The target was the bacterial enzyme 2-keto-3-deoxy-L-rhamnonate aldolase.

Target sequence: MVCLKERLRNGEVLVGSWITLAHPAIAEIMARAGFDWLTIDLEHSVITIREAEELIRVIELCGVAPLVRVSANDPVQIKRVMDAGAHGVIVPMVNTPGEAADAVAAVQYPPAGRRGVGLARAQGYGTGFRPYLEWLRADAVVIVQVEHVDAVNCLEDILSLPGVDGYFIGPYDLSASMGLAGEFDHPEMVGVLERIKRAGEDFGKPGGLHVVEPDTSRLEECINQGFRFIAYSLDTRMLDNACRTGLLAVRESGAGREG

Starting minibinder sequence: DRRRRFFARSLREAIAIDTDDLPEEARKAAEEAKKELREILRILENLDPNLSEEEQRKVIIALRRRADDAIFERAFEGGVKELEKELERKRR

The two are predicted to dock like this:
């Protein structure tokens, strides 16, 4: 089976989603839907590391790549989610090449990094250590979030780093850092997004962003724009949308009227 | 162009990293990686000037992947031996 890192390097369109509800049924349902990756979001949820490990297990057993968005560029948290069996991390607010290097170093063992060695789930509780070392070198994924103008000012140095596999744009925070909060159609914002996309193409490091609502036209648009690592909605928005769409359709059709 | 200059700078910086503090197997692996990086730098500095921009981009991306792989492959070889020795000591 071709791993996530190789699929990224091949320029495949990889559509994933976010999980913020810490129930294994959610993870199982979404994994069986056919996403290329699923990210457990520790930045904007109350999910604990213990819960993340359970979700990682479910996603992985369904044959989907489990990722974790860490709450910060914190080597202790990165180590713990990698030890839980995450196939990689999405690291928020990476603004300098040093911060990008720190994220890579937190994932990798010496001499490629500084992560301490454990015998946790990822290492088969000890019996899978040698296969894990081989997997970690070849297949572990590090995605950096580009969500501040400072990152754009260091873009080439960040994206050229060995061990950075791709990027993920945080458009709202990026726009806010530019004094253009939420103004995504502003020419400066459009220009910055194009610059990020072009830099990723130049260094062979693919990326994308989040299509927050479950809107397939927006997803197709992102693909056509050249983004390759795209989050399609998230558990809560898909659930809310499915509930409301069905009920609204019934009410607008007049089904259940007395008449 | 700028892509080539940024990449060449990256390679020179990686080659220049002091590895004297690494354990012997990791240091040997680092020096093998540096040999590969020097070869990649030589290729990069001698790119055929007649390549189209698209051809040059593809070559530079392939060289970047080769450089990344050399760094991680050699780190793996040296690191695996050291980590395995450390785990064996702990199990006894």
């Amino acid at each position: 089976m071709v791993c996530l890192k190789e699929r990224l390097r091949n320029g495949e369109v990889l559509v994933g989603s976010w999980i913020t509800l810490a129930h294994p049924a959610i993870a199982e349902i979404m994994a069986r839907a056919g996403f290329d990756w699923l990210t457990i979001d520790l930045e904007h949820s109350v999910i604990t590391i213990r819960e993340a490990e359970e979700l990682i297990r479910v996603i992985e057993l369904c044959g989907v790549a489990p990722l974790v968005r860490v709450s910060a560029n914190d080597p202790v948290q990165i180590k713990r989610v990698m030890d839980a069996g995450a196939h990689g991390v999405i690291v928020p607010m990476v603004n300098t090449p040093g911060e990008a290097a720190d994220a890579v170093a937190a994932v990798q063992y010496p001499p490629a990094g500084r992560r301490g060695v454990g015998l946790a789930r990822a290492q088969g509780y000890g019996t899978g250590f040698r296969p894990y070392l081989e997997w970690l070198r070849a297949d572990a994924v590090v995605i950096v979030q580009v969500e501040h103008v400072d990152a754009v000012n260091c873009l080439e140095d960040i994206l050229s780093l060995p061990g950075v596999d791709g990027y993920f744009i945080g458009p709202y925070d990026l726009s806010a850092s530019m004094g253009l909060a939420g103004e995504f159609d502003h020419p400066e914002m459009v220009g910055v997004l194009e610059r990020i996309k072009r830099a990723g193409e130049d260094f062979g490091k693919p990326g994308g962003l989040h299509v927050v609502e479950p809107d397939t036209s927006r997803l197709e648009e992102c693909i056509n724009q050249g983004f390759r690592f795209i989050a399609y909605s998230l558990d809560t928005r898909m659930l809310d949308n499915a509930c409301r769409t069905g009920l609204l359709a019934v009410r607008e059709s007049g089904a259940g009227r007395e008449g | 162009d700028r892509r080539r200059r940024f990449f060449a700078r990256s390679l020179r910086e990686a080659i220049a990293i002091d590895t004297d503090d690494l354990p012997e197997e990791a240091r040997k692996a680092a020096e093998e990686a540096k040999k590969e990086l020097r070869e990649i730098l030589r290729i990069l500095e001698n790119l055929d000037p007649n390549l189209s921009e698209e051809e040059q981009r593809k070559v530079i991306i392939a060289l970047r992947r080769r450089a990344d792989d050399a760094i991680f492959e050699r780190a793996f070889e040296g690191g695996v031996k050291e980590l395995e020795k450390e785990l064996e000591r702990k199990r006894r």

All structures and binding outcomes here were computed, with no affinity measurements behind them.

## Round 1: p.Gly79Met

With p.Gly79Met, the binder was predicted to bind the target worse. Gly79, in the binder's third helix, had only grazed target Pro110 and Pro111. Methionine added a long, flexible, nonpolar side chain, but the variant could not be placed reliably on the target, so no contacts explained the loss. The starting design remained the parent, the best design so far and the basis for the next swap.

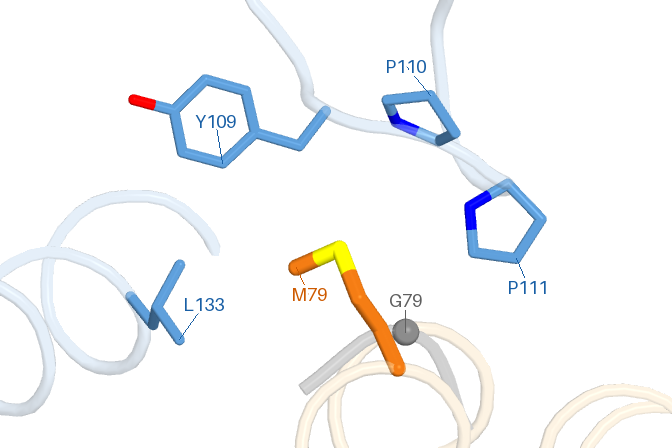
The p.Gly79Met swap near target Tyr109, Pro110, Pro111 and Leu133, with the old side chain gray, the new one orange and target residues blue. Here and below, any dashes link polar atoms that lie close in one sampled model; the text goes by what most predictions agree on, which may be fewer bonds.

## Round 2: p.Phe76Ala

In silico, p.Phe76Ala left affinity about the same. Phe76, in the third helix, had rested against target Leu133, Glu134 and Arg137, whereas alanine reached only Arg137. Elsewhere, binder Phe6 gained contact with target Phe203, and binder Ile61 lost contact with target Asp202. The ring apparently contributed less than its contacts suggested. The parent kept Phe76.

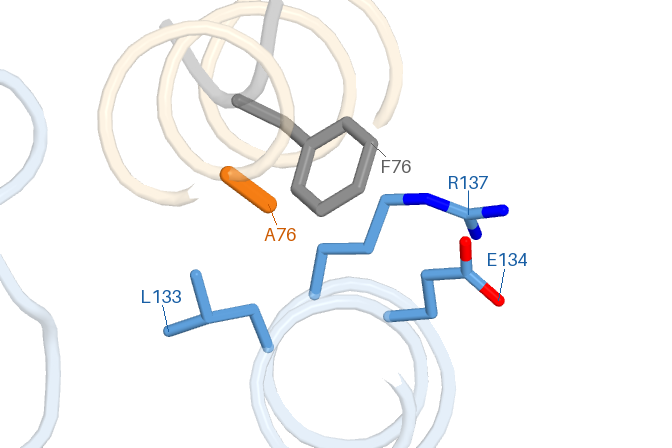
The p.Phe76Ala swap beside target Leu133, Glu134 and Arg137.

## Round 3: p.Leu22Gly/p.Asp68Met

The predicted interaction between the target and the p.Leu22Gly/p.Asp68Met variant suffered badly. Leu22, in a binder loop, had brushed target Pro111, while Asp68, in the third helix, had leaned on target Pro162. The variant yielded no trustworthy binding arrangement. A looser loop or the loss of a short acidic side chain could have been responsible, and both swaps were discarded.

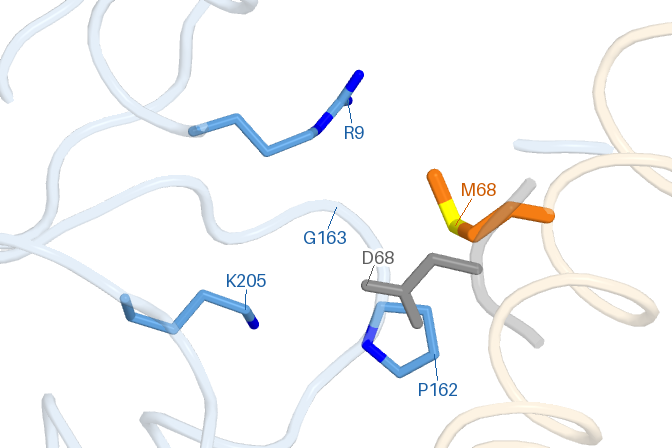
The p.Asp68Met swap among target Arg9, Pro162, Gly163 and Lys205.

## Round 4: p.Arg65Glu

When p.Arg65Glu was made, the binder was expected to bind worse. Arg65, in the third helix, had lain against target Arg9 and hydrogen-bonded to its backbone, despite their like charges. Glutamate might seem the natural partner for an arginine, but its side chain is shorter and cannot donate that hydrogen bond. This may have been the cost, although the variant's position was too uncertain to tell. Arg65 stayed.

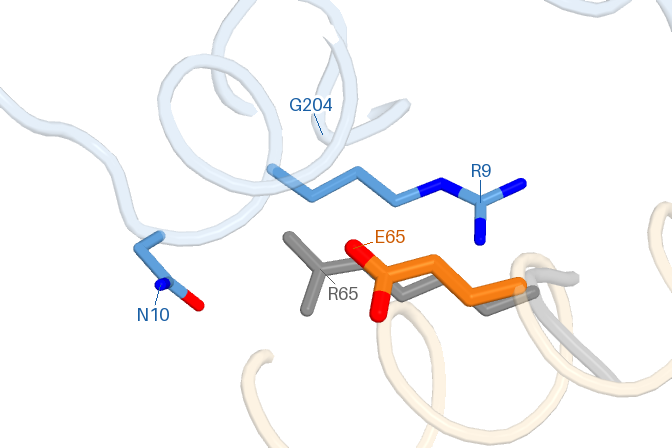
The p.Arg65Glu swap near target Arg9, Asn10 and Gly204.

## Round 5: p.Phe7Leu/p.Ala26Gly

In silico, p.Phe7Leu/p.Ala26Gly raised affinity for the target. Neither phenylalanine nor leucine at position 7, in the binder's first helix, touched the target consistently. Ala26, in the second helix, had met target Pro111, and glycine gave up that contact. Binder Phe6, meanwhile, gained contact with target Phe203. A small shift in how the helices sat was possible, but the contacts offered no clear explanation, and neither swap could be credited alone. Both entered the parent.

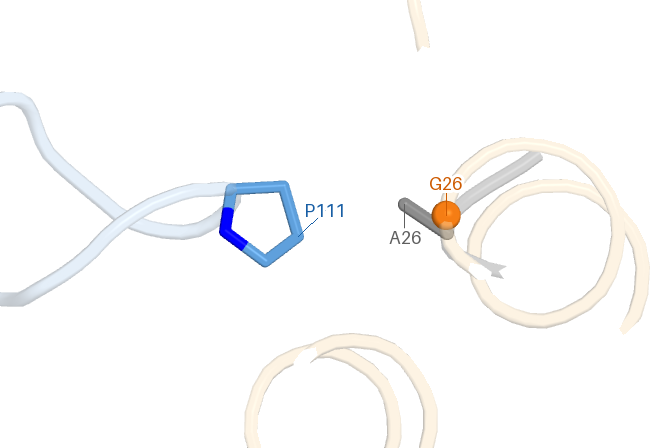
The p.Ala26Gly swap next to target Pro111.

## Round 6: p.Asp68Tyr

The modelled interaction with the p.Asp68Tyr variant suffered greatly. Asp68 had sat against target Pro162, and with tyrosine in its place no dependable complex emerged. As in round 3, a larger, uncharged residue had replaced the aspartate, but this time it was the only change. The site, close to target Arg9 and Lys205, probably preferred a small side chain, a negative charge or both. The parent was unchanged.

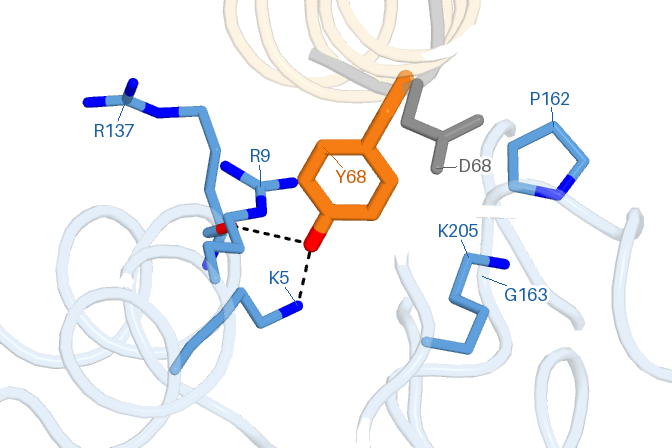
The p.Asp68Tyr swap among target Lys5, Arg9, Arg137, Pro162, Gly163 and Lys205.

## Round 7: p.Phe6Ala

Given p.Phe6Ala, the binder was predicted to bind better. Phe6, in the first helix, had contacted target Glu156 and Phe203. Alanine kept Glu156, added Asp157 and formed a backbone hydrogen bond to Ser160. Binder Arg3 now reached target Phe203 and binder Arg57 reached target Asp202, although binder Arg64 lost hold of target Ser160 and binder Glu53 came near the like-charged Asp202. Removing the ring plausibly let the first helix settle closer to this polar surface. Ala6 was carried forward.

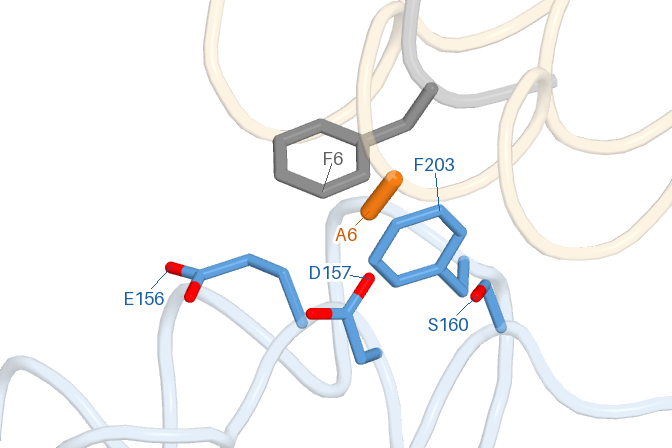
The p.Phe6Ala swap beside target Glu156, Asp157, Ser160 and Phe203.

## Round 8: p.Leu83Gln

In silico, p.Leu83Gln lowered affinity. Leu83, late in the third helix, had nestled against target Tyr109 and Val117. Glutamine only skimmed Val117, Phe129 and Leu133. This hydrophobic patch likely suited a branched hydrocarbon better than an amide, which gives up hydrogen bonds to water when buried. The parent retained leucine.

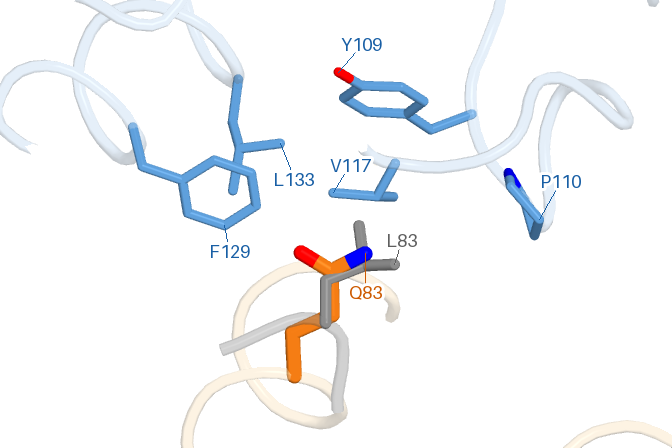
The p.Leu83Gln swap near target Tyr109, Pro110, Val117, Phe129 and Leu133.

## Round 9: p.Arg64Asn

The computed interaction with the p.Arg64Asn variant benefited. Arg64, in the third helix, had hydrogen-bonded to the backbone of target Phe203 and pressed against Phe203 and Lys205, bringing positive charges together. Asparagine bonded instead to the backbone of target Ser160. Binder Leu7 and Ser10 also reached Ser160, and binder Asp68 gained a hydrogen bond to the backbone of target Gly163. Farther along, binder Leu83 and Leu87 lost contact with target Tyr109 and Leu119, respectively. Less repulsion and a closer fit around Ser160 probably outweighed those losses. Asn64 joined the parent.

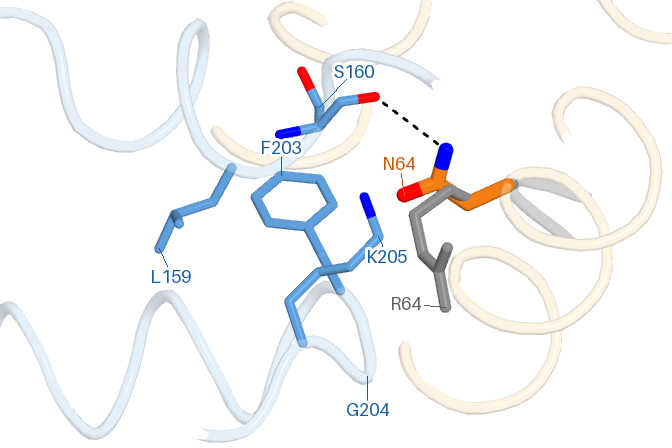
The p.Arg64Asn swap among target Leu159, Ser160, Phe203, Gly204 and Lys205.

## Round 10: p.Arg3Ala/p.Asn64Leu

With p.Arg3Ala/p.Asn64Leu, the binder was expected to bind better. In the first helix, Ala3 still touched target Asp202 and Phe203 but lacked the salt bridge that Arg3 had made to Asp202. Leu64 traded asparagine's hydrogen bond for close contact with target Ser160, Pro162, Phe203 and Lys205. Binder Glu53 gained a salt bridge to target Arg198, though binder Arg57 also approached that positive charge, and binder Asp68 slipped off target Pro162. Leucine seemed well matched to the proline and phenylalanine rings, but its effect could not be separated from that of Ala3. Both swaps were kept.

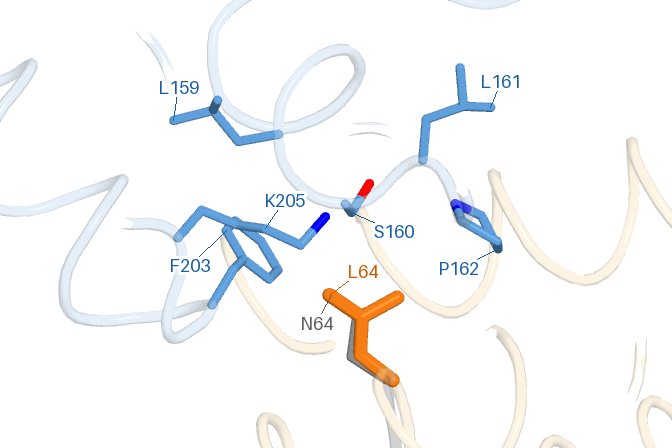
The p.Asn64Leu swap among target Leu159, Ser160, Leu161, Pro162, Phe203 and Lys205.

## Round 11: p.Gly79Met

In silico, p.Gly79Met raised affinity in this parent. Gly79 had made no lasting contact, whereas methionine lay against target Tyr109 and Leu133, a fitting hydrophobic setting. The same swap had hurt in round 1, so its value depended on the rest of the binder. The intervening swaps may have repositioned the third helix or anchored it well enough to accommodate the extra bulk. Met79 passed into the parent.

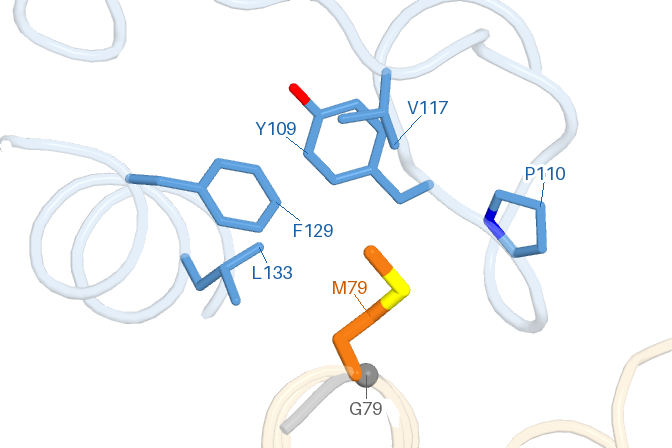
The p.Gly79Met swap near target Tyr109, Pro110, Val117, Phe129 and Leu133.

## Round 12: p.Phe72Glu/p.Glu73His

The predicted interaction with the p.Phe72Glu/p.Glu73His variant suffered severely. Phe72, in the third helix, had spanned target Gln108, Ala112, Arg137 and Gly163. Glutamate kept only Arg137 of these and formed a salt bridge to target Lys5. His73 scarcely reached Arg137, with which Glu73 had formed a salt bridge. Binder Arg65 lost its hydrogen bond to target Gly204 and binder Ala75 left target Pro111, while binder Glu84 paired with target Arg130. The new salt bridges apparently could not make up for the losses, though the swaps' shares were unknown. Neither was retained.

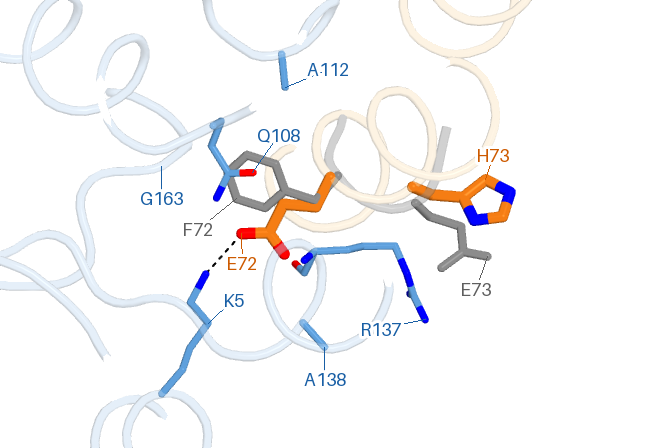
The p.Phe72Glu/p.Glu73His swaps among target Lys5, Gln108, Ala112, Arg137, Ala138 and Gly163.

## Round 13: p.Leu7Lys/p.Leu22Tyr

When p.Leu7Lys/p.Leu22Tyr was made, predicted binding was far worse. Leu7 had rested on target Ser160, whereas lysine only grazed Ser160 and Pro162. Tyr22 preserved the loop's contact with target Pro111 and added a hydrogen bond to its backbone. Despite further gains along the third helix, binder Ala6 and Ser10 lost their hydrogen bonds to Ser160. A loosened first helix was a plausible cause, but neither swap was tested alone. Both leucines stayed.

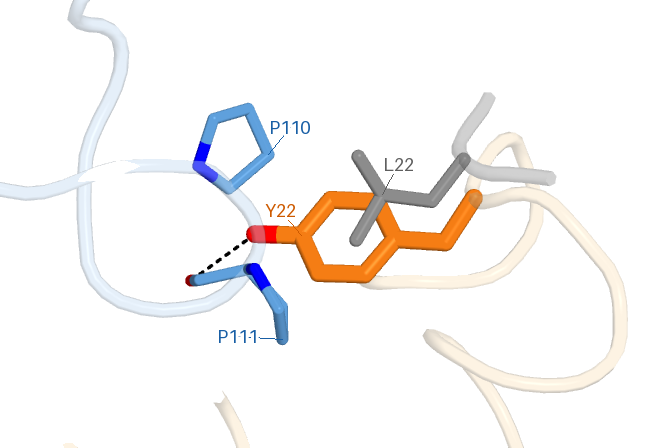
The p.Leu22Tyr swap beside target Pro110 and Pro111.

## Round 14: p.Ala3Phe/p.Arg57His

In silico, p.Ala3Phe/p.Arg57His sharply lowered affinity. Phe3 kept alanine's contacts with target Asp202 and Phe203 and added Glu156 and Ala199. In the third helix, His57 escaped the repulsion from target Arg198 but replaced arginine's salt bridge to Asp202 with a hydrogen bond. Crowding by the ring, the lost charge pairing or both may have outweighed the added contacts. The parent was kept.

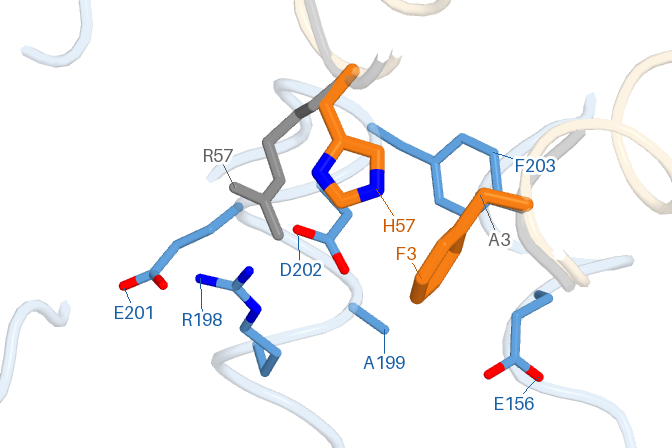
The p.Ala3Phe/p.Arg57His swaps near target Glu156, Arg198, Ala199, Glu201, Asp202 and Phe203.

## The final design

The best design was that of round 11, carrying p.Arg3Ala/p.Phe6Ala/p.Phe7Leu/p.Ala26Gly/p.Arg64Leu/p.Gly79Met. It was predicted to bind far better than the start, with a confidently modelled interface.

Final sequence: DRARRALARSLREAIAIDTDDLPEEGRKAAEEAKKELREILRILENLDPNLSEEEQRKVIIALLRRADDAIFERAFEGMVKELEKELERKRR

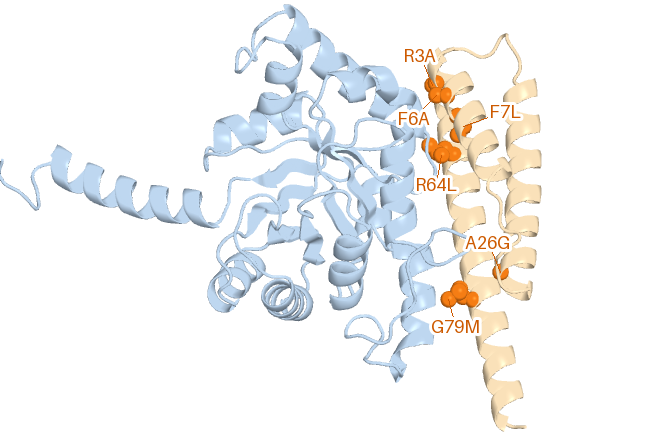
The whole final complex, with the target pale blue, the binder pale orange and side chains that differ from the start as orange spheres.

## What the predictions favored

The first and third helices carried most of the interface. In the first, the predictions favored a small residue at binder position 6, with Ala6, Leu7 and Ser10 gathered around target Ser160 and Ala3 against target Asp202 and Phe203. In the third, they favored an uncharged residue at 64, with leucine beside target Pro162 and Phe203. Nonpolar side chains suited positions 79 and 83, in the region of target Tyr109, Val117 and Leu133, although Met79 helped only after other changes. Phe76 was largely dispensable in the starting design.

The best model also retained binder Arg65 and Asp68 at target Arg9, Phe72 and Glu73 at target Arg137, and Arg57 at target Asp202, though the evidence for positions 57, 72 and 73 came only from paired swaps. The predictions argued against a bulky neutral residue at binder position 68, glutamate at 65, arginine at 64 and glutamine at 83, and, less certainly, against a ring at 3 or lysine at 7.